# Fitting a minibinder to a disintegrin domain

A lone tryptophan sits on a short helix amid the loops that form this binding site. The target is the disintegrin domain of a zinc metalloproteinase/disintegrin from Protobothrops flavoviridis, and the binder is a helical protein of 94 residues. All structures and binding outcomes here are predicted, not measured.

Target sequence: TPVSGNEFLEAGEECDCGSPSNPCCDAATCKLRPGAQCADGLCCDQCRFKKKRTICRIARGDFPDDRCTGLSNDCPRWNDL

Starting binder: HKKKLKKAKKLLIAVTKEMIKITEAALKAAENAGDADPDEIQLLKIDLKAYKKILKRLKKKVTLRQVLKAVKYMMLNDLAPEEELEEIKKIASQ

Computed backbone of the complex, before any changes:
């Protein structure tokens, strides 16, 4: 069901299987490989979530820098206050 | 809306000032211990920088949306007691 190479996750996908060189993603199933928590994202490092509070994006304005949650590969974006 | 903004802003400023005091004390204690974990010291410094930025902005003109955004940032990053932040969030969301 997943459409290869679209860079967006389809329903049922855990990772984008359109990139066969990603060691965290099983291209045949579009599932994370055993032991992997994530396959990409600013808060993913070597198939593992980066630690909570790791700075993942430097703020441009008067707001604090963005930080990883420790529970996902997403770097929440807060922009300026 | 102006009454809600004033109350939420005042409460968030008070919470943020208290957290600055606590964090500065924790940082001084960690630096004085002589064997403190450098990662802990760095995290305290990162938190302190965040608090100071938020406080500086709150002392200027801000909207209710901006106050709520600061509350949510602090909730997400465990930067103040959850119960205090929830109360401010409730006021800002009414």
């Amino acid at each position: 069901t997943p459409v290869s190479g679209n860079e967006f996750l389809e329903a049922g996908e855990e990772c984008d299987c359109g990139s066969p060189s990603n060691p965290c993603c099983d291209a045949a199933t579009c599932k994370l490989r055993p032991g992997a928590q994530c396959a990409d994202g600013l808060c993913c490092d070597q198939c593992r979530f980066k630690k909570k509070r790791t700075i993942c994006r430097i703020a441009r304005g008067d707001f604090p820098d963005d930080r990883c949650t420790g529970l996902s590969n997403d770097c929440p974006r807060w922009n300026d206050l | 809306h102006k009454k809600k903004l004033k109350k939420a802003k005042k409460l968030l400023i008070a919470v943020t000032k208290e957290m600055i005091k606590i964090t500065e004390a924790a940082l001084k204690a960690a630096e004085n211990a002589g064997d403190a974990d450098p990662d802990e010291i760095q995290l305290l410094k990162i938190d302190l920088k965040a608090y100071k930025k938020i406080l500086k902005r709150l002392k200027k003109k801000v909207t209710l949306r901006q106050v709520l955004k600061a509350v949510k940032y602090m909730m997400l990053n465990d930067l103040a007691p959850e119960e205090e932040l929830e109360e401010i969030k409730k006021i800002a969301s009414q």

Each round makes substitutions in the incumbent, the best design so far. Target residues are labelled as such; all others belong to the binder.

## Round 1

Ala50Tyr and Tyr73Val alter both helices facing the target. Ala50, in helix 2, rests on target Pro64. Tyr73, in helix 3, touches target Phe63, Pro64 and Trp78 and hydrogen-bonds to target Arg67 and the Asp65 backbone.

Following these substitutions, the design is predicted to bind far more weakly, with no reliable pose. Crowding at 50 or lost tyrosine contacts could each be responsible.

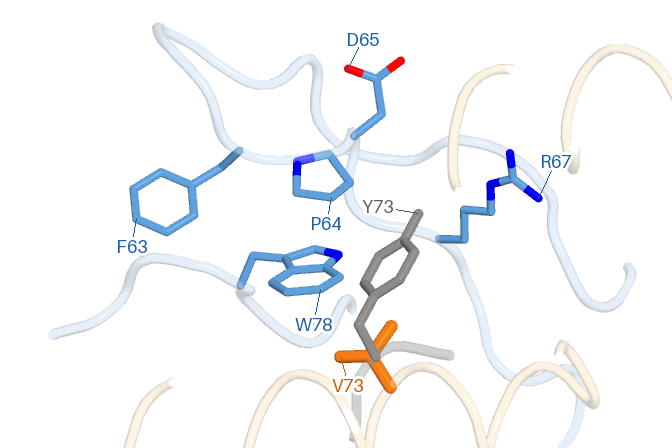
Tyr73Val, with the old side chain gray, the new one orange, and target Phe63, Pro64, Asp65, Arg67 and Trp78 blue. The close-ups each come from a single predicted structure, whose polar contacts are dashed; the text counts only contacts that most of the models share.

## Round 2

Asp39Glu lengthens a helix 2 residue with no steady target contact, while Ala50Asp puts a charge beside target Pro64.

Predicted recognition is far poorer than in the incumbent, and no convincing complex forms. A carboxylate may be costly to strip of water where a methyl group fits.

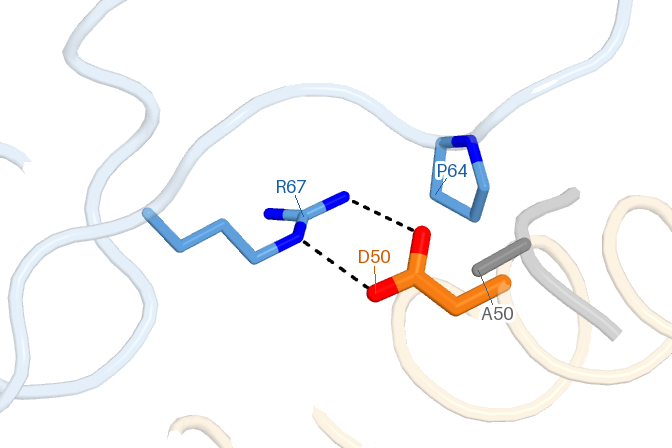
Ala50Asp with target Pro64 and Arg67.

## Round 3

Ala50Asp, at the contact with target Pro64, now accompanies Leu48Ile, at a helix 2 position that does not engage the target.

Modelled binding is far worse than the incumbent's, again without a dependable pose. Suspicion falls on the aspartate shared with round 2.

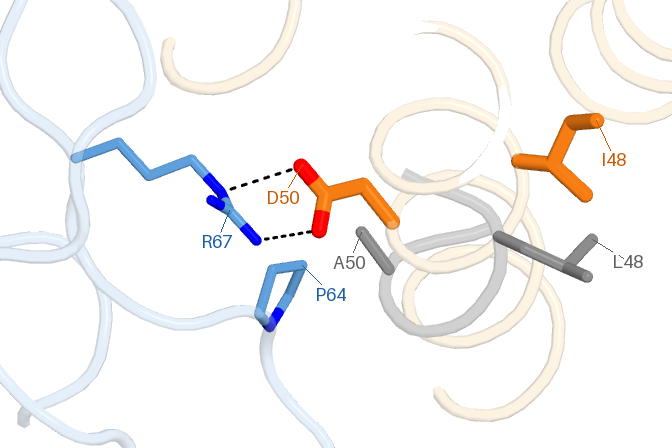
Ala50Asp and Leu48Ile with target Pro64 and Arg67.

## Round 4

Ile46Glu replaces a helix 2 contact with target Ile55. Gln66Trp replaces a helix 3 residue that touches target Leu81 and hydrogen-bonds to its backbone.

Binding is predicted to improve, and this variant becomes the incumbent. Glu46 still touches target Ile55 and adds a backbone hydrogen bond to target Arg67, despite lying near the negative target Asp65. Trp66 and Ala70 meet target Trp78, and Lys56 gains a salt bridge to target Asp62. These gains may outweigh lost packing on target Pro64 and Leu81, but neither substitution can be credited alone.

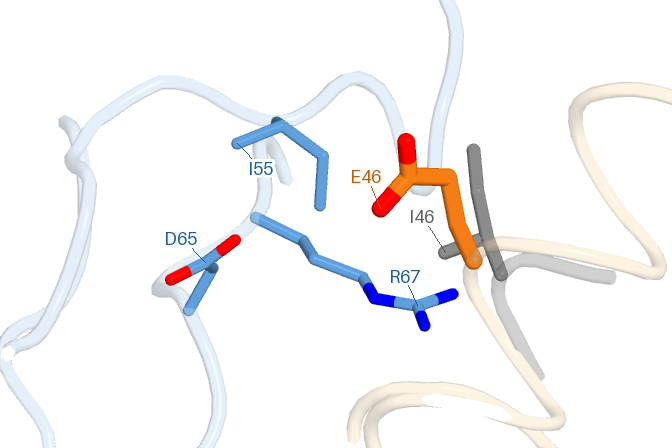
Ile46Glu with target Ile55, Asp65 and Arg67.

## Round 5

Glu46Val removes the charge near target Asp65. Lys69Val shortens a helix 3 residue that touches target Trp78 and Leu81 and hydrogen-bonds to the target Asn79 backbone.

The binder ends up with about the same predicted binding, so the incumbent stays. Val46 touches target Ile55, and Val69 meets target Phe63, Trp78 and Leu81. Any relief of repulsion may be offset by losing the Lys69 hydrogen bond and Lys56 salt bridge.

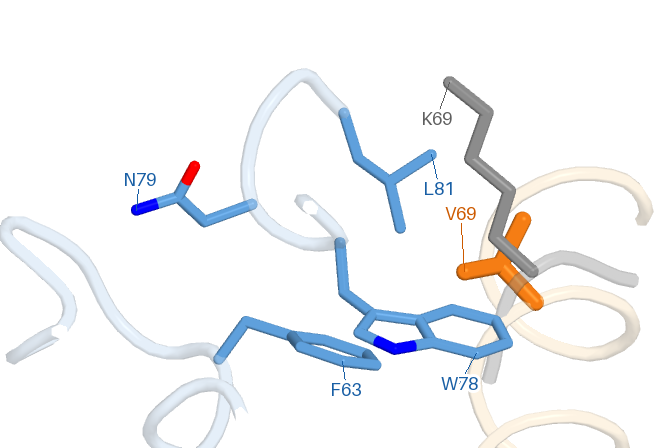
Lys69Val with target Phe63, Trp78, Asn79 and Leu81.

## Round 6

Asp47Glu extends the helix 2 acid that forms salt bridges with target Arg53 and Arg67. Ala70Ile enlarges a helix 3 contact with target Trp78.

The computed change in binding is a large decrease, leaving no trustworthy pose. Glutamate preserves the charge, but its extra methylene may misalign it with the arginines; isoleucine's branching could also interfere.

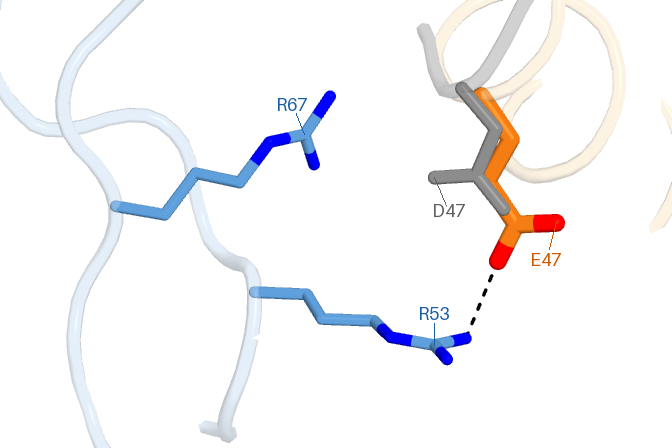
Asp47Glu with target Arg53 and Arg67.

## Round 7

Lys53Val changes a helix 2 residue that touches target Asp62 and hydrogen-bonds to the target Phe63 backbone. Tyr73His changes the ring bonded to target Asp65 and Arg67.

Following both substitutions, the design is expected to bind more weakly. Val53 lies against target Phe63 and Pro64, and His73 retains much of tyrosine's packing, but both positions lose their hydrogen bonds. Packing alone seems an inadequate replacement.

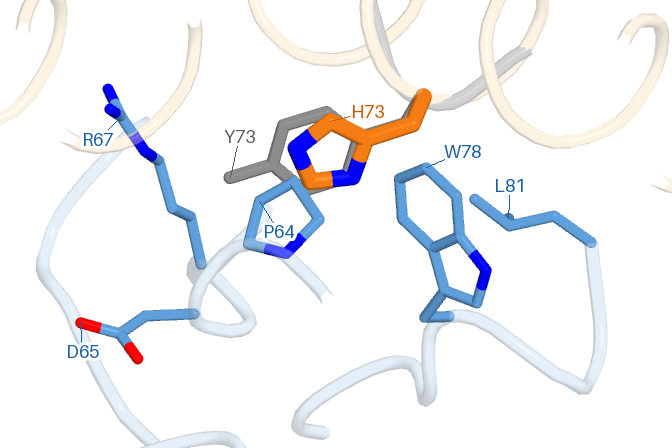
Tyr73His with target Pro64, Asp65, Arg67, Trp78 and Leu81.

## Round 8

Lys60Arg alters a loop residue paired with target Asp62. Tyr73Val removes the ring lying against target Pro64, Asp65, Trp78 and Leu81.

Predicted recognition is far poorer, and the binder's placement is uncertain. Since arginine keeps the positive charge, the likelier cause is valine, which lacks tyrosine's reach and hydroxyl.

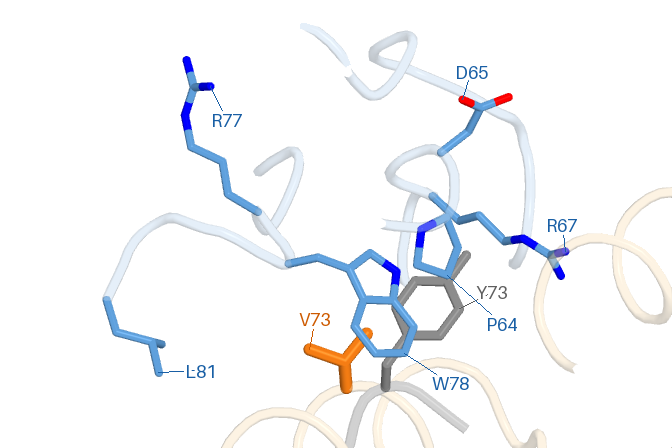
Tyr73Val with target Pro64, Asp65, Arg67, Arg77, Trp78 and Leu81.

## Round 9

Asn77Lys changes a helix 3 residue that touches target Arg67 and makes a backbone hydrogen bond to target Arg53. Asp78Ser removes the following loop's salt bridge to target Lys52.

Modelled binding is far worse than the incumbent's, with no settled pose. Adding a base and removing an acid probably suits this positive patch poorly.

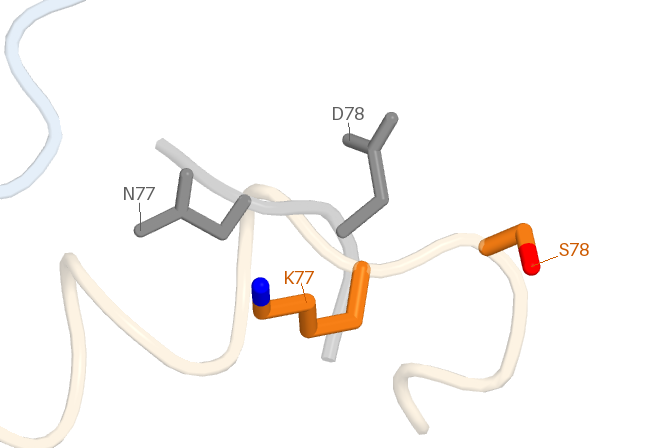
Asn77Lys and Asp78Ser, with the old binder laid onto the new pose and no target residue near enough to draw.

## Round 10

Leu48Ile returns, away from the target, alongside Leu76Met, which alters a helix 3 contact with target Pro76.

Predicted binding is slightly improved, and both substitutions enter the incumbent. Met76 reaches target Trp78 as well as Pro76, while Ile48 makes no steady contact. Lys69 gains contacts with target Phe63 and the Trp78 backbone, although Lys56 and Lys60 lose their salt bridges to target Asp62. Methionine's flexible reach plausibly explains the small gain.

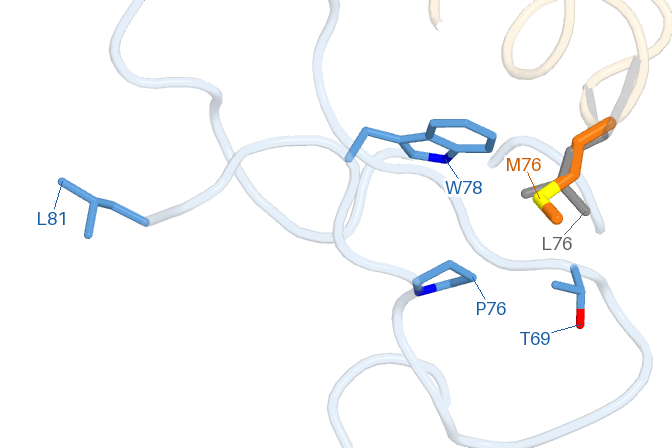
Leu76Met with target Thr69, Pro76, Trp78 and Leu81.

## Round 11

Glu46Ala and Ala50Asp move an acid one helical turn, from beside target Ile55 to the position touching target Pro64.

The binder ends up binding worse in the prediction. Ala46 keeps the packing and backbone bond, and Asp50 forms a salt bridge with target Arg67 but lies close to target Asp65. That repulsion may outweigh the new attraction.

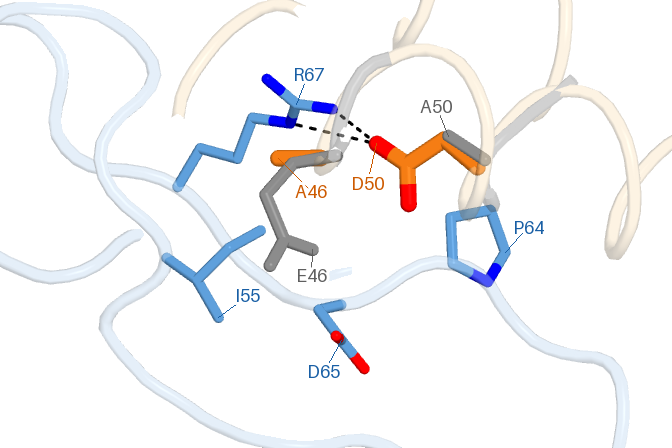
Glu46Ala and Ala50Asp with target Ile55, Pro64, Asp65 and Arg67.

## Round 12

Glu46Asp shortens the acid near target Ile55 and Asp65. Ala70Trp enlarges a residue that now only grazes target Phe63.

Computed binding shows essentially no change, and neither substitution is kept. Asp46 avoids the like charge, and Trp70 meets target Phe63 and Trp78. Contacts lost by Ala50 and Lys69 may cancel these gains.

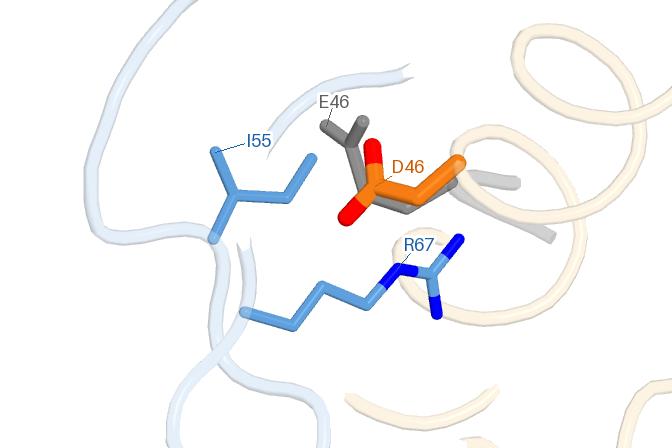
Glu46Asp with target Ile55 and Arg67.

## Round 13

Glu46Leu makes the neighbour of target Ile55 nonpolar, while Trp66Val removes a ring now resting on target Phe63.

Following these substitutions, the design is predicted to bind about as strongly as before, so the incumbent stays. Leu46 retains the packing and backbone bond, and Val66 merely brushes target Trp78. A large ring at 66 appears dispensable.

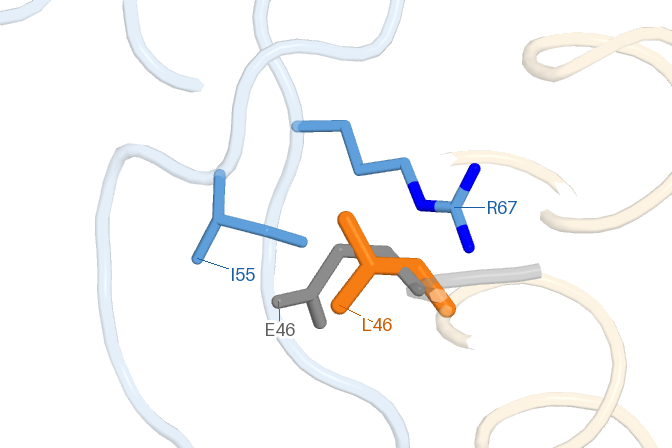
Glu46Leu with target Ile55 and Arg67.

## Round 14

Asp47Glu again lengthens the partner of target Arg53 and Arg67, this time with Trp66Ile at the contact with target Phe63.

Predicted recognition is far poorer, and no credible complex emerges. Position 66 has accepted the similar valine, so this result and round 6 suggest that position 47 needs aspartate's shorter reach.

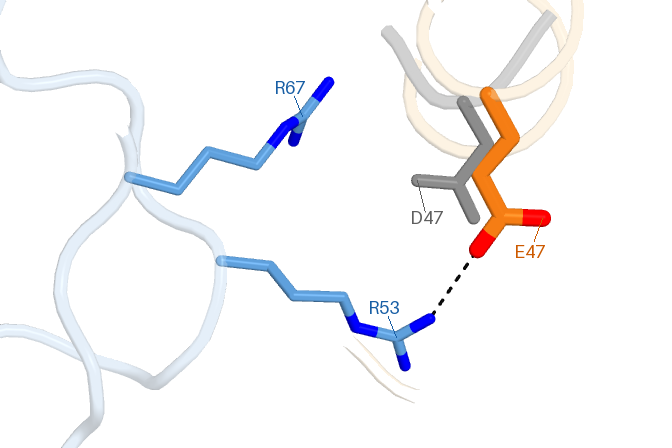
Asp47Glu with target Arg53 and Arg67.

## Round 15

Lys72Ser and Tyr73Ala shrink helix 3 neighbours that both touch target Trp78. The tyrosine also engages target Phe63, Pro64, Asp65 and Arg67.

Modelled binding is worse than the incumbent's. Ser72 touches target Leu81, and Ala73 keeps only target Trp78. Losing tyrosine's packing and hydrogen bonds is the likely cost, though the contacts do not explain why a pose survives here and not in the valine variants.

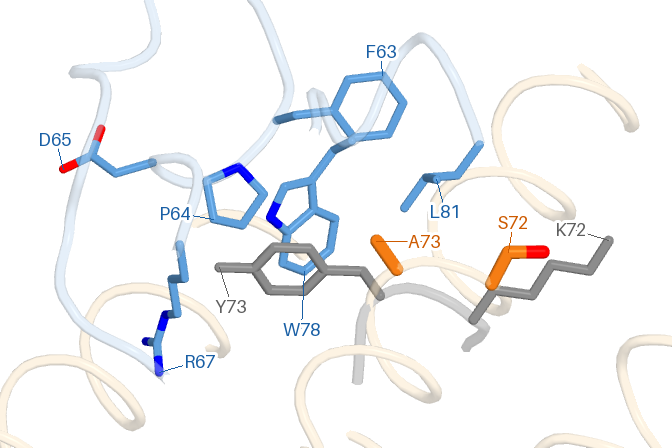
Tyr73Ala and Lys72Ser with target Phe63, Pro64, Asp65, Arg67, Trp78 and Leu81.

## Round 16

Ala50Tyr and Lys72Tyr place rings at positions touching target Pro64 and Trp78, respectively.

Predicted binding is severely impaired, with no reliable placement. Together with round 1, this suggests little room at position 50, although neither round isolates that substitution.

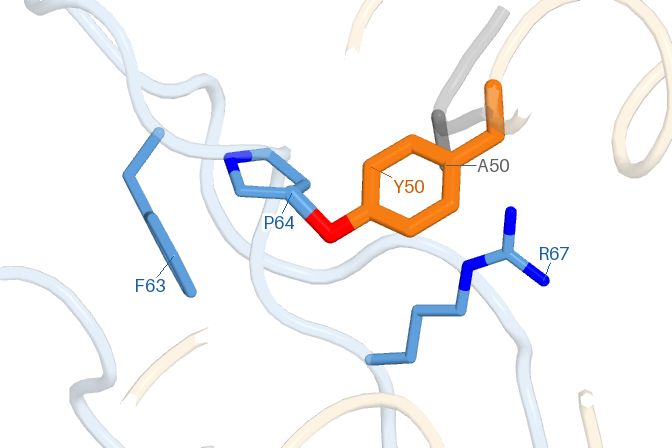
Ala50Tyr with target Phe63, Pro64 and Arg67.

## Round 17

Glu46Ala trims the acid near target Ile55 and Asp65. Trp66Gln restores the starting residue in place of the ring on target Phe63.

The binder ends up with better predicted binding and becomes the incumbent. Ala46 keeps the backbone bond to target Arg67, while Gln66 scarcely reaches target Trp78. Lys53 gains packing on target Phe63 and Pro64, and Lys56 on target Asp62. Smaller side chains may let helix 2 settle more favorably. Charge removal alone is an incomplete explanation, since the Val46 and Leu46 variants bring no gain.

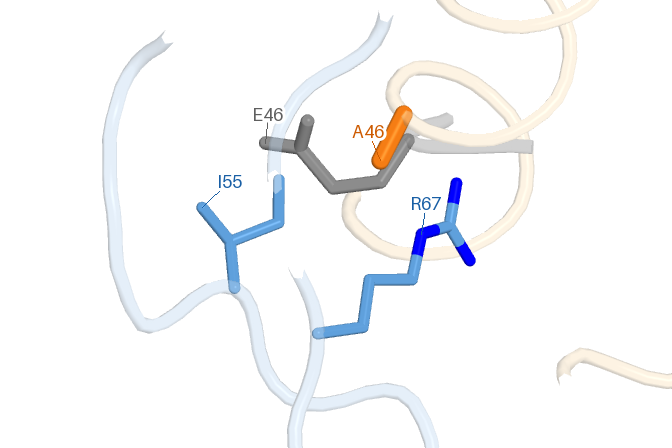
Glu46Ala with target Ile55 and Arg67.

## Round 18

Lys53Tyr replaces the lysine lying along target Asp62, Phe63 and Pro64. Asp78Tyr replaces the acid paired with target Lys52.

The computed change in binding is a large decrease, and the pose shifts. Tyr53 additionally reaches target Trp78 and Asp80, while Tyr78 touches target Lys52 and Arg53. The lost salt bridge and displaced contacts of Ile54, Lys56 and Arg57 probably cost more than the rings supply.

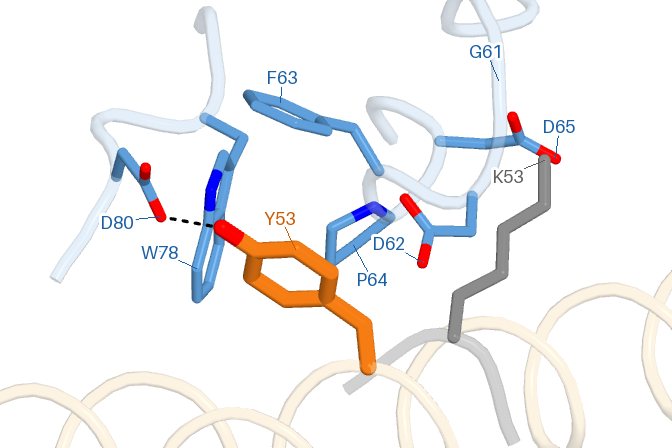
Lys53Tyr with target Asp62, Phe63, Pro64, Trp78 and Asp80 among the residues drawn.

## Round 19

Lys9Arg changes a helix 1 residue with no steady target contact. Ala50Asp replaces a methyl group that lightly touches target Pro64 and Arg67.

Following these substitutions, the design is expected to bind more weakly. Asp50 pairs with target Arg67 and hydrogen-bonds to the target Asp65 backbone, yet sits near that residue's negative charge. Every Asp50 variant fares worse, pointing to the acid as the cause.

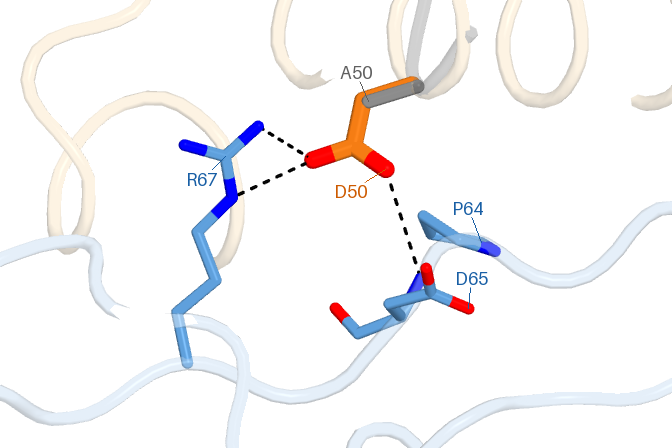
Ala50Asp with target Pro64, Asp65 and Arg67.

## The resulting design

The best design comes from round 17 and differs from the start by Ile46Ala, Leu48Ile and Leu76Met. Its predicted binding is far better than the starting binder's, with moderate confidence in the modelled interface.

Final binder: HKKKLKKAKKLLIAVTKEMIKITEAALKAAENAGDADPDEIQLLKADIKAYKKILKRLKKKVTLRQVLKAVKYMMMNDLAPEEELEEIKKIASQ

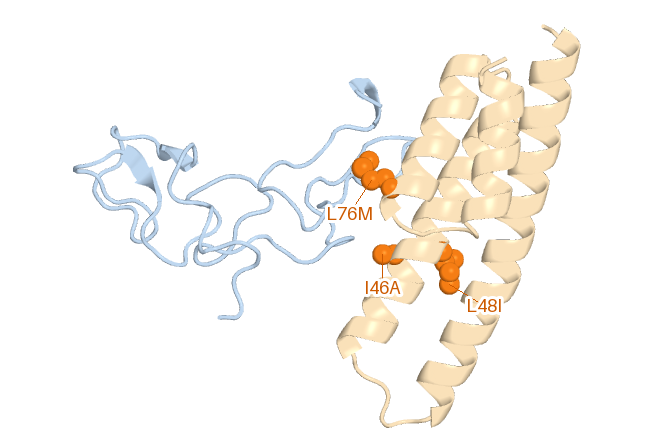
The final complex, with the target pale blue, the binder pale orange and side chains that differ from the start as orange spheres.

## What this target wants

The predictions favor tyrosine at binder position 73, where it combines packing on target Pro64 and Trp78 with hydrogen bonds to target Asp65 and Arg67. They also favor matched charges: Asp47 facing target Arg53 and Arg67, Asp78 facing target Lys52 with a neutral Asn77 alongside, and lysines at 53, 56 and 60 around target Asp62.

Alanine suits positions 46 and 50, although 46 accepts considerable variety, and methionine at 76 may help slightly. Position 66 needs no large ring. Because the substitutions come in pairs, individual effects remain inferences, but the predictions consistently disfavor an acid or bulky ring at 50, a longer acid at 47, a smaller residue at 73 and loss of the negative charge at 78.